How do you hold on to a surface where a small hydrophobic patch sits among serines, acidic side chains and exposed loop backbone? The patch invites nonpolar packing, but each polar group covered along with it gives up water and needs a new partner. That is the problem posed by this site on 50S ribosomal protein L30 from a Candidatus Woesearchaeota archaeon.

The target sequence is: MMAKKITKDVSAEIKGLLKEGKLVIGTSSVLKGLRSGRISRVFVSSNCPADVKEDIDNYSKLAGAEIVQLKYPNEELGDMCKKPFSISVLGVSKE

The starting design, a 64-residue minibinder, is: SIEALLRALFALMRREGVAVKNEDFAEEGYQRVTGAPSEAEARRLFRELRAEALERIRRFRRRQ

Modelled complex:
């Protein structure tokens, strides 16, 4: 495997962050966290609405947070986080 | 079970086309209901959540 030292399984990363309690779920919560400087990375589903994505892009640039565009639709992210609803936006808490 | 009720409500919202724009509502509601200190309080909070979800569905239908 060519990229072993930086190899990521995004699904495994998200599940690990969930277990550690470091995931912020939902657009409003992520935007609030970005404004307060508490979020370092944002994951965006493949089918995230464009207006939501634009807000995330703008606030992430201002906060210096990394944006990760996922290939998973929001239903799969919901399943990944063991929630009975779709999730278009996830944030990684610095703490 | 309260979990089954939540699943049914969120499935209804998905079927009605309002789920994507209401993910924060769903997360907040889920946390509030599942974190309630008693079954009675959980069911009371669920009824409030359901009422609000139905109102969001009605508003969406009016815009169609």
């Amino acid at each position: 495997m060519m990229a072993k030292k930086i190899t990521k399984d995004v699904s495994a990363e998200i599940k690990g962050l969930l277990k550690e309690g470091k995931l912020v779920i939902g657009t409003s919560s992520v935007l609030k966290g970005l404004r307060s400087g508490r979020i370092s990375r944002v994951f965006v589903s493949s089918n995230c609405p464009a207006d939501v994505k634009e807000d995330i892009d703008n606030y992430s640039k201002l906060a210096g947070a990394e944006i990760v565009q996922l290939k998973y639709p929001n239903e799969e992210l919901g399943d990944m986080c063991k929630k009975p609803f779709s999730i278009s936006v996830l944030g990684v808490s610095k703490e | 079970s309260i979990e089954a009720l939540l699943r049914a409500l969120f499935a209804l919202m998905r079927r009605e086309g309002v789920a994507v724009k209401n993910e924060d509502f769903a997360e907040e509601g889920y946390q509030r209901v599942t974190g309630a200190p008693s079954e009675a309080e959980a069911r009371r909070l669920f009824r409030e959540l359901r009422a609000e979800a139905l109102e969001r569905i009605r508003r969406f239908r009016r815009r169609q």

All structures and binding changes here are computed, and none is confirmed by measurement.

In the starting model, the binder's first helix lays Arg7 against target Pro84, and Phe10 against Pro84 and Phe85. In the following loop, binder Val20 and Lys21 touch target Pro49, and Lys21 also forms a salt bridge with target Asp51. From the second helix, Glu23 and Asp24 hydrogen bond to the target around Ser88 and Ser28 respectively, while Ala26, Glu27 and Tyr30 gather around its Phe85. Each mutant is compared with the reference, meaning the best design so far.

The first mutant carries A26Y, and what follows is a predicted loss of binding. Binder Ala26 rests against target Phe85, whereas the tyrosine version cannot be placed on the target with confidence. Pairing aromatic rings can be favorable, but there is probably too little room where the helix runs this close.

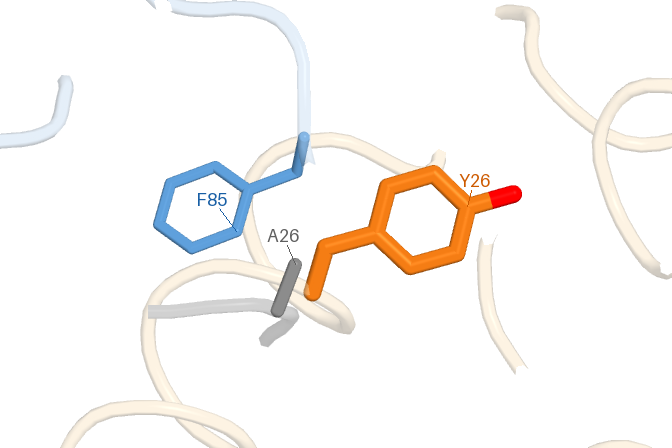
The A26Y substitution is shown beside target Phe85, with the old side chain gray, the new one orange and the target in blue. In every panel, a dashed line is a polar contact in that particular model; the text counts only contacts that most of the models share.

What D24F does to modelled binding is weaken it. Binder Asp24 hydrogen bonds to the backbone of target Thr27 and Ser28, and the mutant yields no reliable complex. A phenyl ring cannot replace those bonds, so it may leave backbone groups covered but unsatisfied.

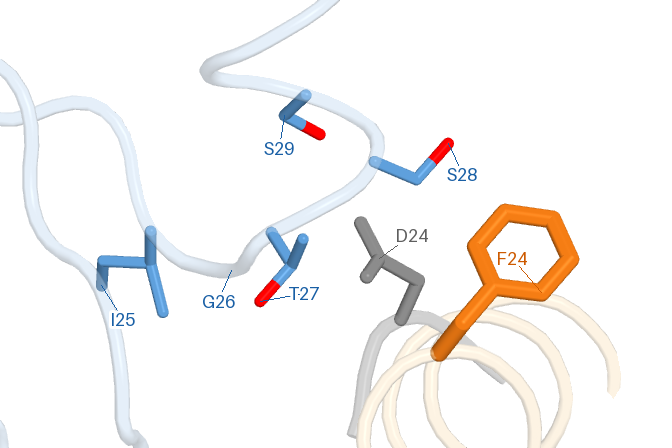
The D24F substitution is shown with target residues Ile25 through Ser29.

Grafting M13F and V20D together onto the reference improves its predicted grip. Position 13, in the binder's first helix, has no steady target contact as either residue. Loop position 20 trades nonpolar contact with target Pro49 for a hydrogen bond to Asn74. Elsewhere, binder Arg14 gains a hydrogen bond to the target's Pro84 backbone and binder Asp24 gains one to Ser28, while binder Glu23 loses its bond to Ser86. Asp20 offers the more visible explanation, but Phe13 could act through the binder's fold, so neither gets sole credit. Both are carried into the new reference.

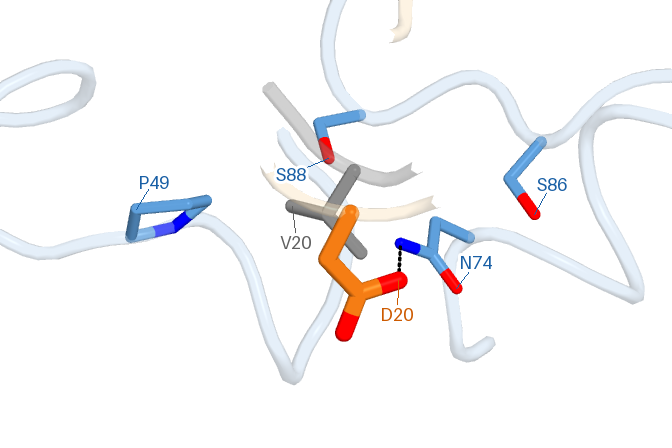
The V20D substitution is shown with target Pro49, Asn74, Ser86 and Ser88.

Next the binder is changed by K21R, and computed binding falls sharply. In this reference, loop residue Lys21 no longer has a steady partner on the target, and with arginine there is no trustworthy bound arrangement. The charge is conserved, and the contacts do not explain the loss.

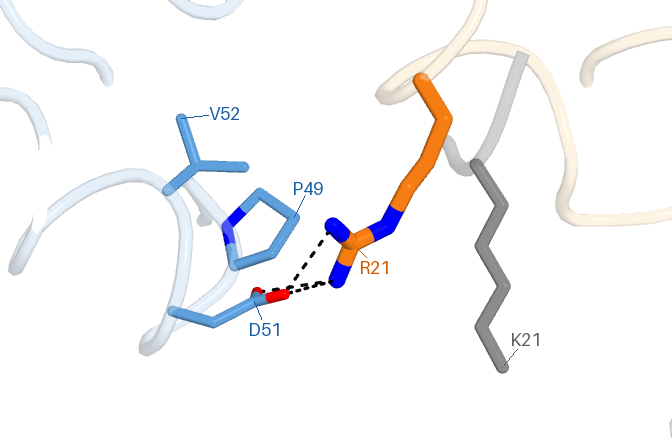
The K21R substitution is shown with target Pro49, Asp51 and Val52.

The predicted effect of R14Q is to weaken binding greatly. From the first helix, binder Arg14 lies against target Glu75 and hydrogen bonds to the backbone of Pro84. With glutamine, the binder's placement becomes uncertain. A shorter, neutral amide may be a poor match for this acidic edge of the site.

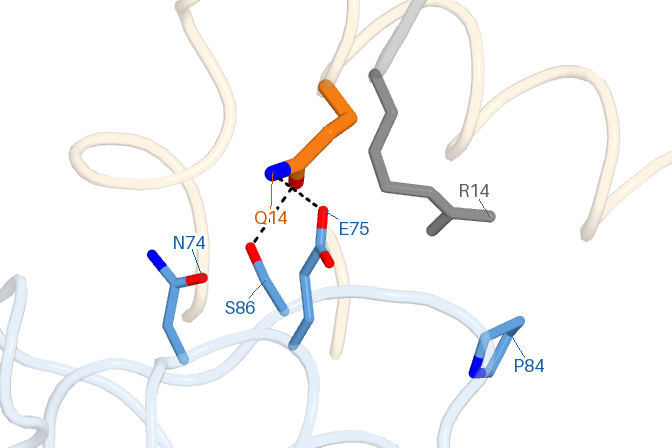
The R14Q substitution is shown with target Asn74, Glu75, Pro84 and Ser86.

Putting R7Y and A26I into the reference loosens its modelled grip considerably. Binder Arg7 only grazes target Pro84, Ala26 sits against Phe85, and the double mutant has no convincing docked structure. Crowding by the branched isoleucine would agree with the A26Y result, although the substitution at position 7 could also contribute.

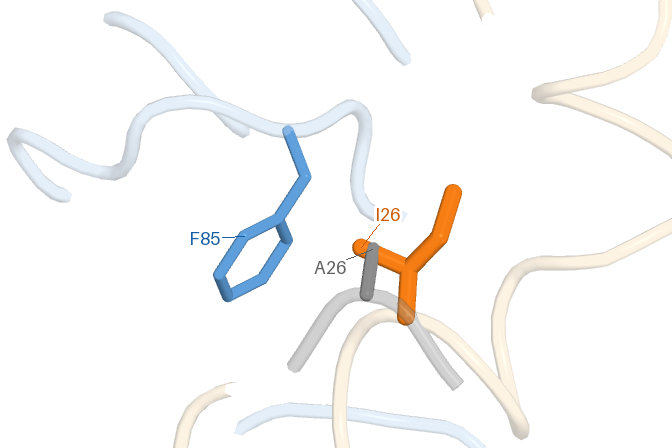
The A26I substitution is shown beside target Phe85.

With D24L, what follows is a large predicted impairment. Binder Asp24 now hydrogen bonds to the side chain of target Ser28 as well as the backbone of Thr27 and Ser28, while the leucine mutant finds no dependable fit. Leucine is much closer to aspartate in shape than phenylalanine is, so lost polarity is a likelier common cause than bulk alone.

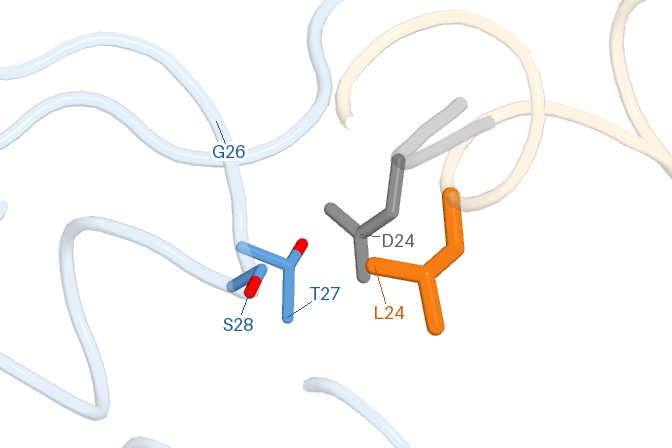
The D24L substitution is shown with target Gly26, Thr27 and Ser28.

What E27Q does to computed binding is strengthen it. Binder Glu27 lies against target Ile25 and Phe85, and glutamine keeps that packing while adding a hydrogen bond to the Ile25 backbone. An amide can donate to a backbone carbonyl, which a carboxylate cannot, and it probably costs less to bury beside hydrophobic residues. Although binder Asp24 loses its bond to the backbone of target Thr27, this mutant becomes the reference, now carrying Phe13, Asp20 and Gln27.

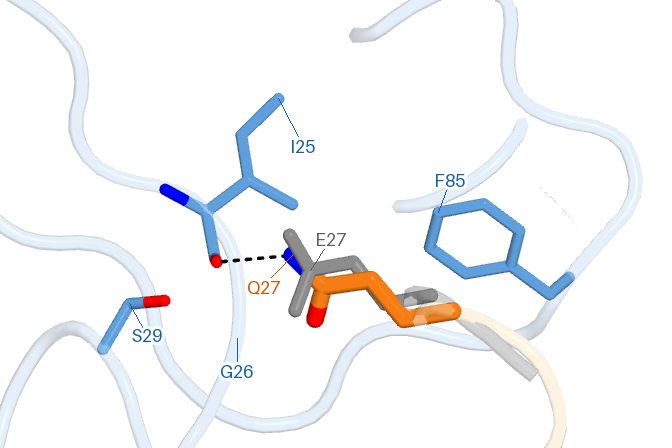
The E27Q substitution is shown with target Ile25, Gly26, Ser29 and Phe85.

Grafting E23N onto this reference greatly loosens its predicted hold. Binder Glu23 stretches along target Ser86, Ile87 and Ser88, hydrogen bonding to Asn74 and to both the side chain and backbone of Ser88. Asparagine gives no well-defined complex. Being shorter and uncharged, it presumably cannot sustain that network.

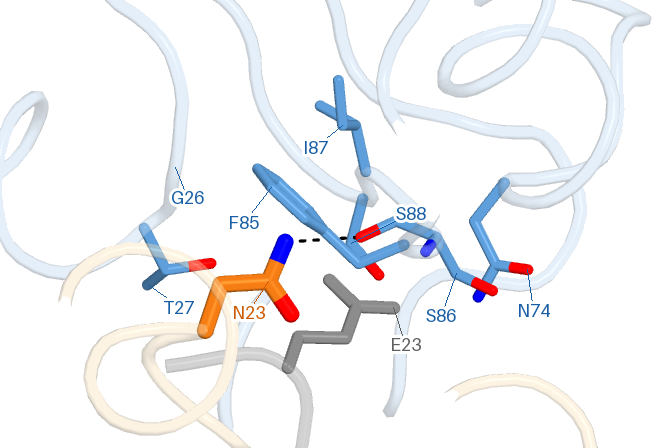
The E23N substitution is shown with target Gly26, Thr27, Asn74 and Phe85 through Ser88.

The binder is changed by E23H and A26F together, and modelled binding suffers badly. These substitutions replace both the carboxylate that engages target Asn74 and Ser88 and the methyl group against Phe85, and no credible binding mode emerges. Either could be responsible, given the earlier single mutants at these positions.

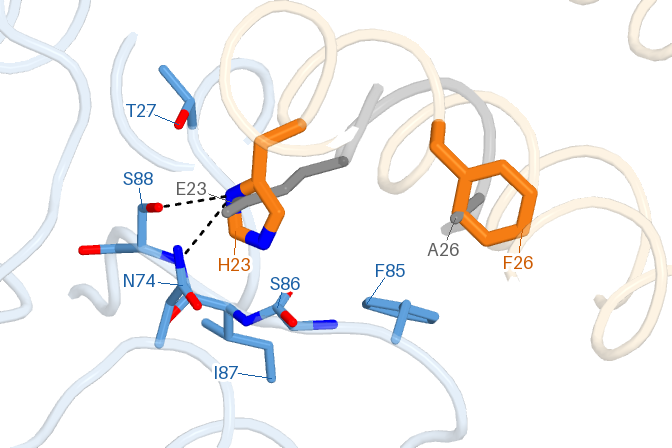
The E23H and A26F substitutions are shown with target Thr27, Asn74 and Phe85 through Ser88.

The expected effect of Y30M is to weaken binding. Methionine still touches target Pro84 and Phe85, as binder Tyr30 does, but binder Arg7 loses its contact with Pro84. A flat, rigid ring plausibly fits against proline and phenylalanine better than a flexible chain does. Touching the same residues need not mean fitting them equally well.

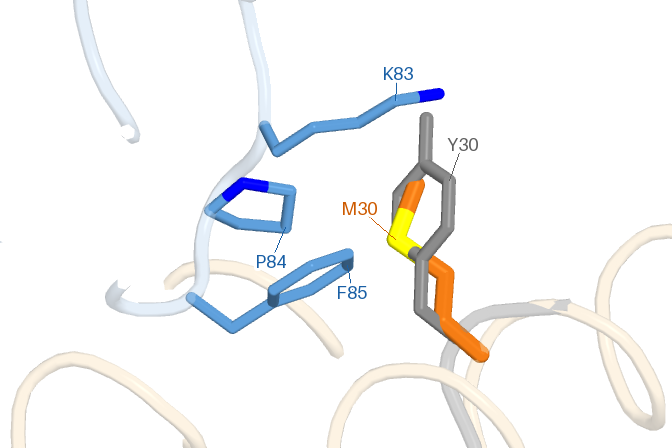
The Y30M substitution is shown with target Lys83, Pro84 and Phe85.

Introducing D20V and Q27E loosens the reference's computed grip a great deal. Binder position 20 gives up its hydrogen bond to target Asn74 and returns to Pro49, while position 27 keeps Phe85 but loses Ile25. Binder Glu23 regains its bond to target Ser86, evidently without making up the difference. This mutant is simply the starting design plus M13F, so Phe13 alone cannot sustain the gains. Asp20 and Gln27 matter as a pair, though this comparison does not separate their shares.

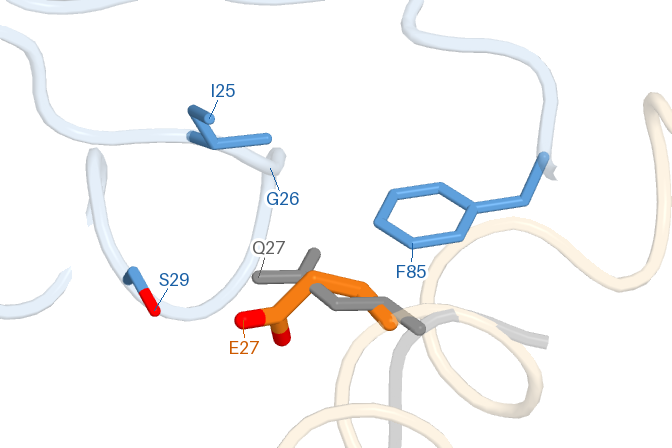
The Q27E substitution is shown with target Ile25, Gly26, Ser29 and Phe85.

When the binder is changed by R14H, the prediction is no net effect on binding. In the current reference, Arg14 forms a salt bridge with target Glu75 and hydrogen bonds to the Pro84 backbone. Histidine gives up those interactions but stays against Glu75 and hydrogen bonds to it, which may compensate. Arginine's length thus seems dispensable here, yet polarity alone may not suffice, since glutamine fares poorly in the earlier background. The reference keeps Arg14.

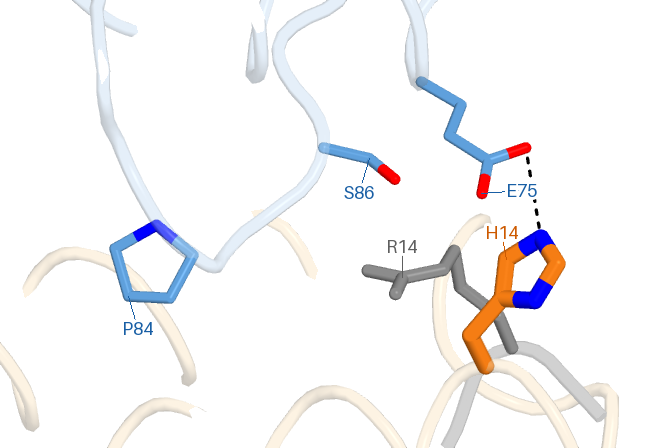
The R14H substitution is shown with target Glu75, Pro84 and Ser86.

What Q27G and Y30F do together is weaken predicted binding severely. In the reference, Gln27 engages target Ile25 and Phe85, and Tyr30 covers Pro84 and Phe85. The mutant's position on the target is unresolved. Glycine removes the amide and its packing and tends to destabilize helices, whereas phenylalanine removes only a hydroxyl. That makes glycine the likelier cause, but neither substitution is tested alone.

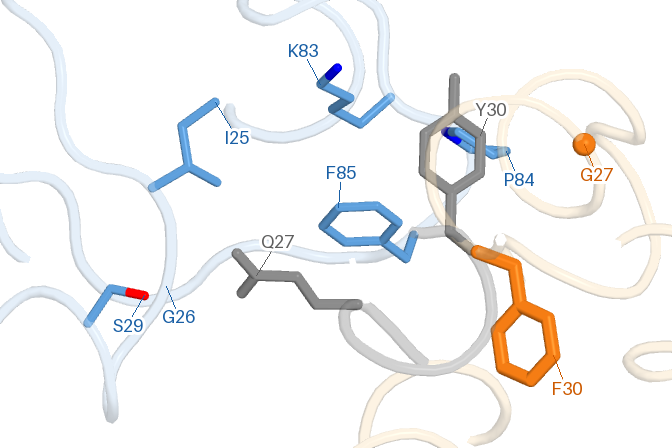
The Q27G and Y30F mutant is laid onto the earlier design's pose, with target Ile25, Gly26, Ser29 and Lys83 through Phe85.

Placing E23S in the reference loosens its modelled hold drastically. Binder Glu23 bridges target Asn74 and Ser88, and with serine the complex cannot be modelled reliably. A hydroxyl can hydrogen bond, but on so short a side chain it probably cannot reach. As with asparagine and histidine, the result suggests a need for glutamate's combination of length and charge.

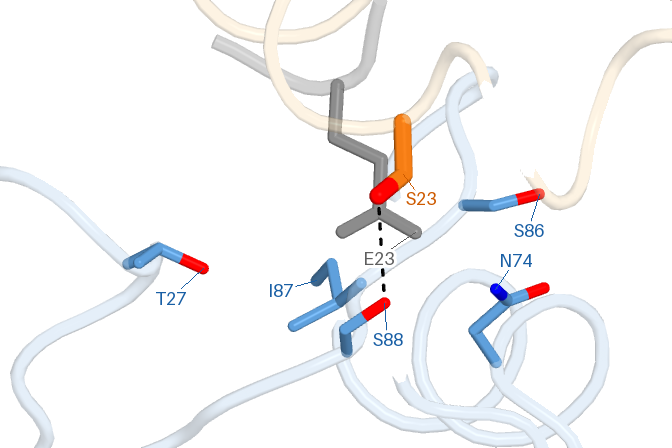
The E23S substitution is shown with target Thr27, Asn74 and Ser86 through Ser88.

The binder is changed by K21R, now with Gln27 present, and what follows is enhanced predicted binding. Where Lys21 makes no steady contact, Arg21 lies against target Pro49 and forms a salt bridge with Asp51. Its longer reach and broad guanidinium group plausibly help, and the substitution is kept. The background in which K21R does so poorly differs only by having Glu27. Perhaps Gln27 seats the binder so that arginine can be useful, but the contacts do not establish why the outcome reverses.

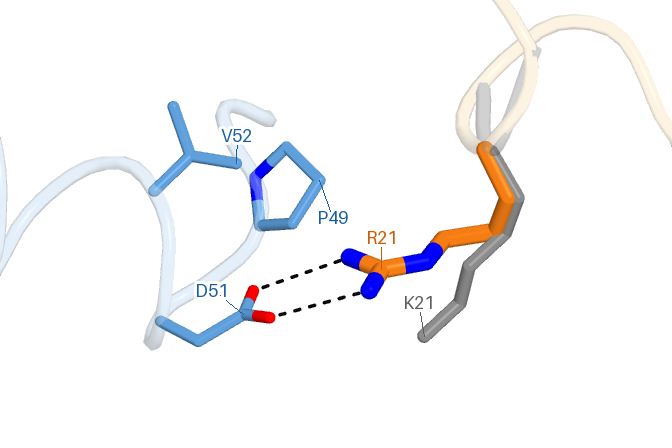
The K21R substitution is shown with target Pro49, Asp51 and Val52.

The best design overall therefore carries M13F, V20D, K21R and E27Q. It is predicted to bind far better than the starting design, and its interface is modelled with confidence.

Its sequence is: SIEALLRALFALFRREGVADRNEDFAQEGYQRVTGAPSEAEARRLFRELRAEALERIRRFRRRQ

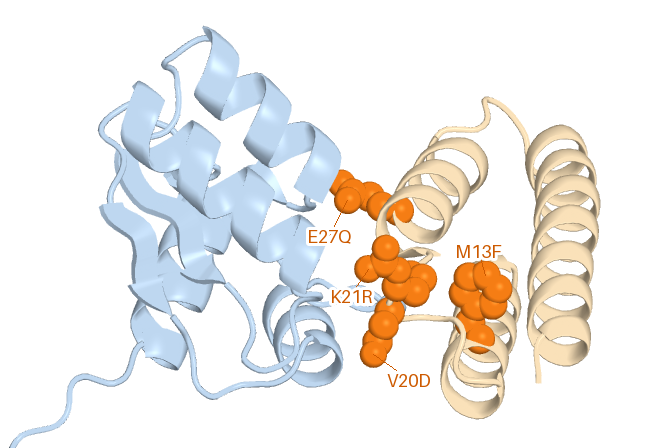
The whole final complex is shown with the target pale blue, the binder pale orange and the side chains that differ from the start as orange spheres.

For this target, the predictions favor a snug cover over Pro84 and Phe85, supplied by binder Phe10, Ala26 and Tyr30, with Arg7 at the margin. Position 26 does best kept small, and position 30 prefers tyrosine to methionine. The case for Phe10 rests on its contacts alone, since it is never varied.

Around that patch, they favor closely matched polar side chains on the binder: Glu23 for target Asn74 and Ser88, Asp24 for the Ser28 backbone, and neutral Gln27 for the Ile25 backbone. At the rim, the preferred binder residues are Asp20 facing Asn74 (tested only alongside Phe13), arginine or histidine at 14 facing Glu75, and Arg21 facing Asp51 when Gln27 is present. The models argue against bulk at 26, hydrophobic residues at 24, shorter or neutral replacements at 23, glutamine at 14 and a return to negative charge at 27.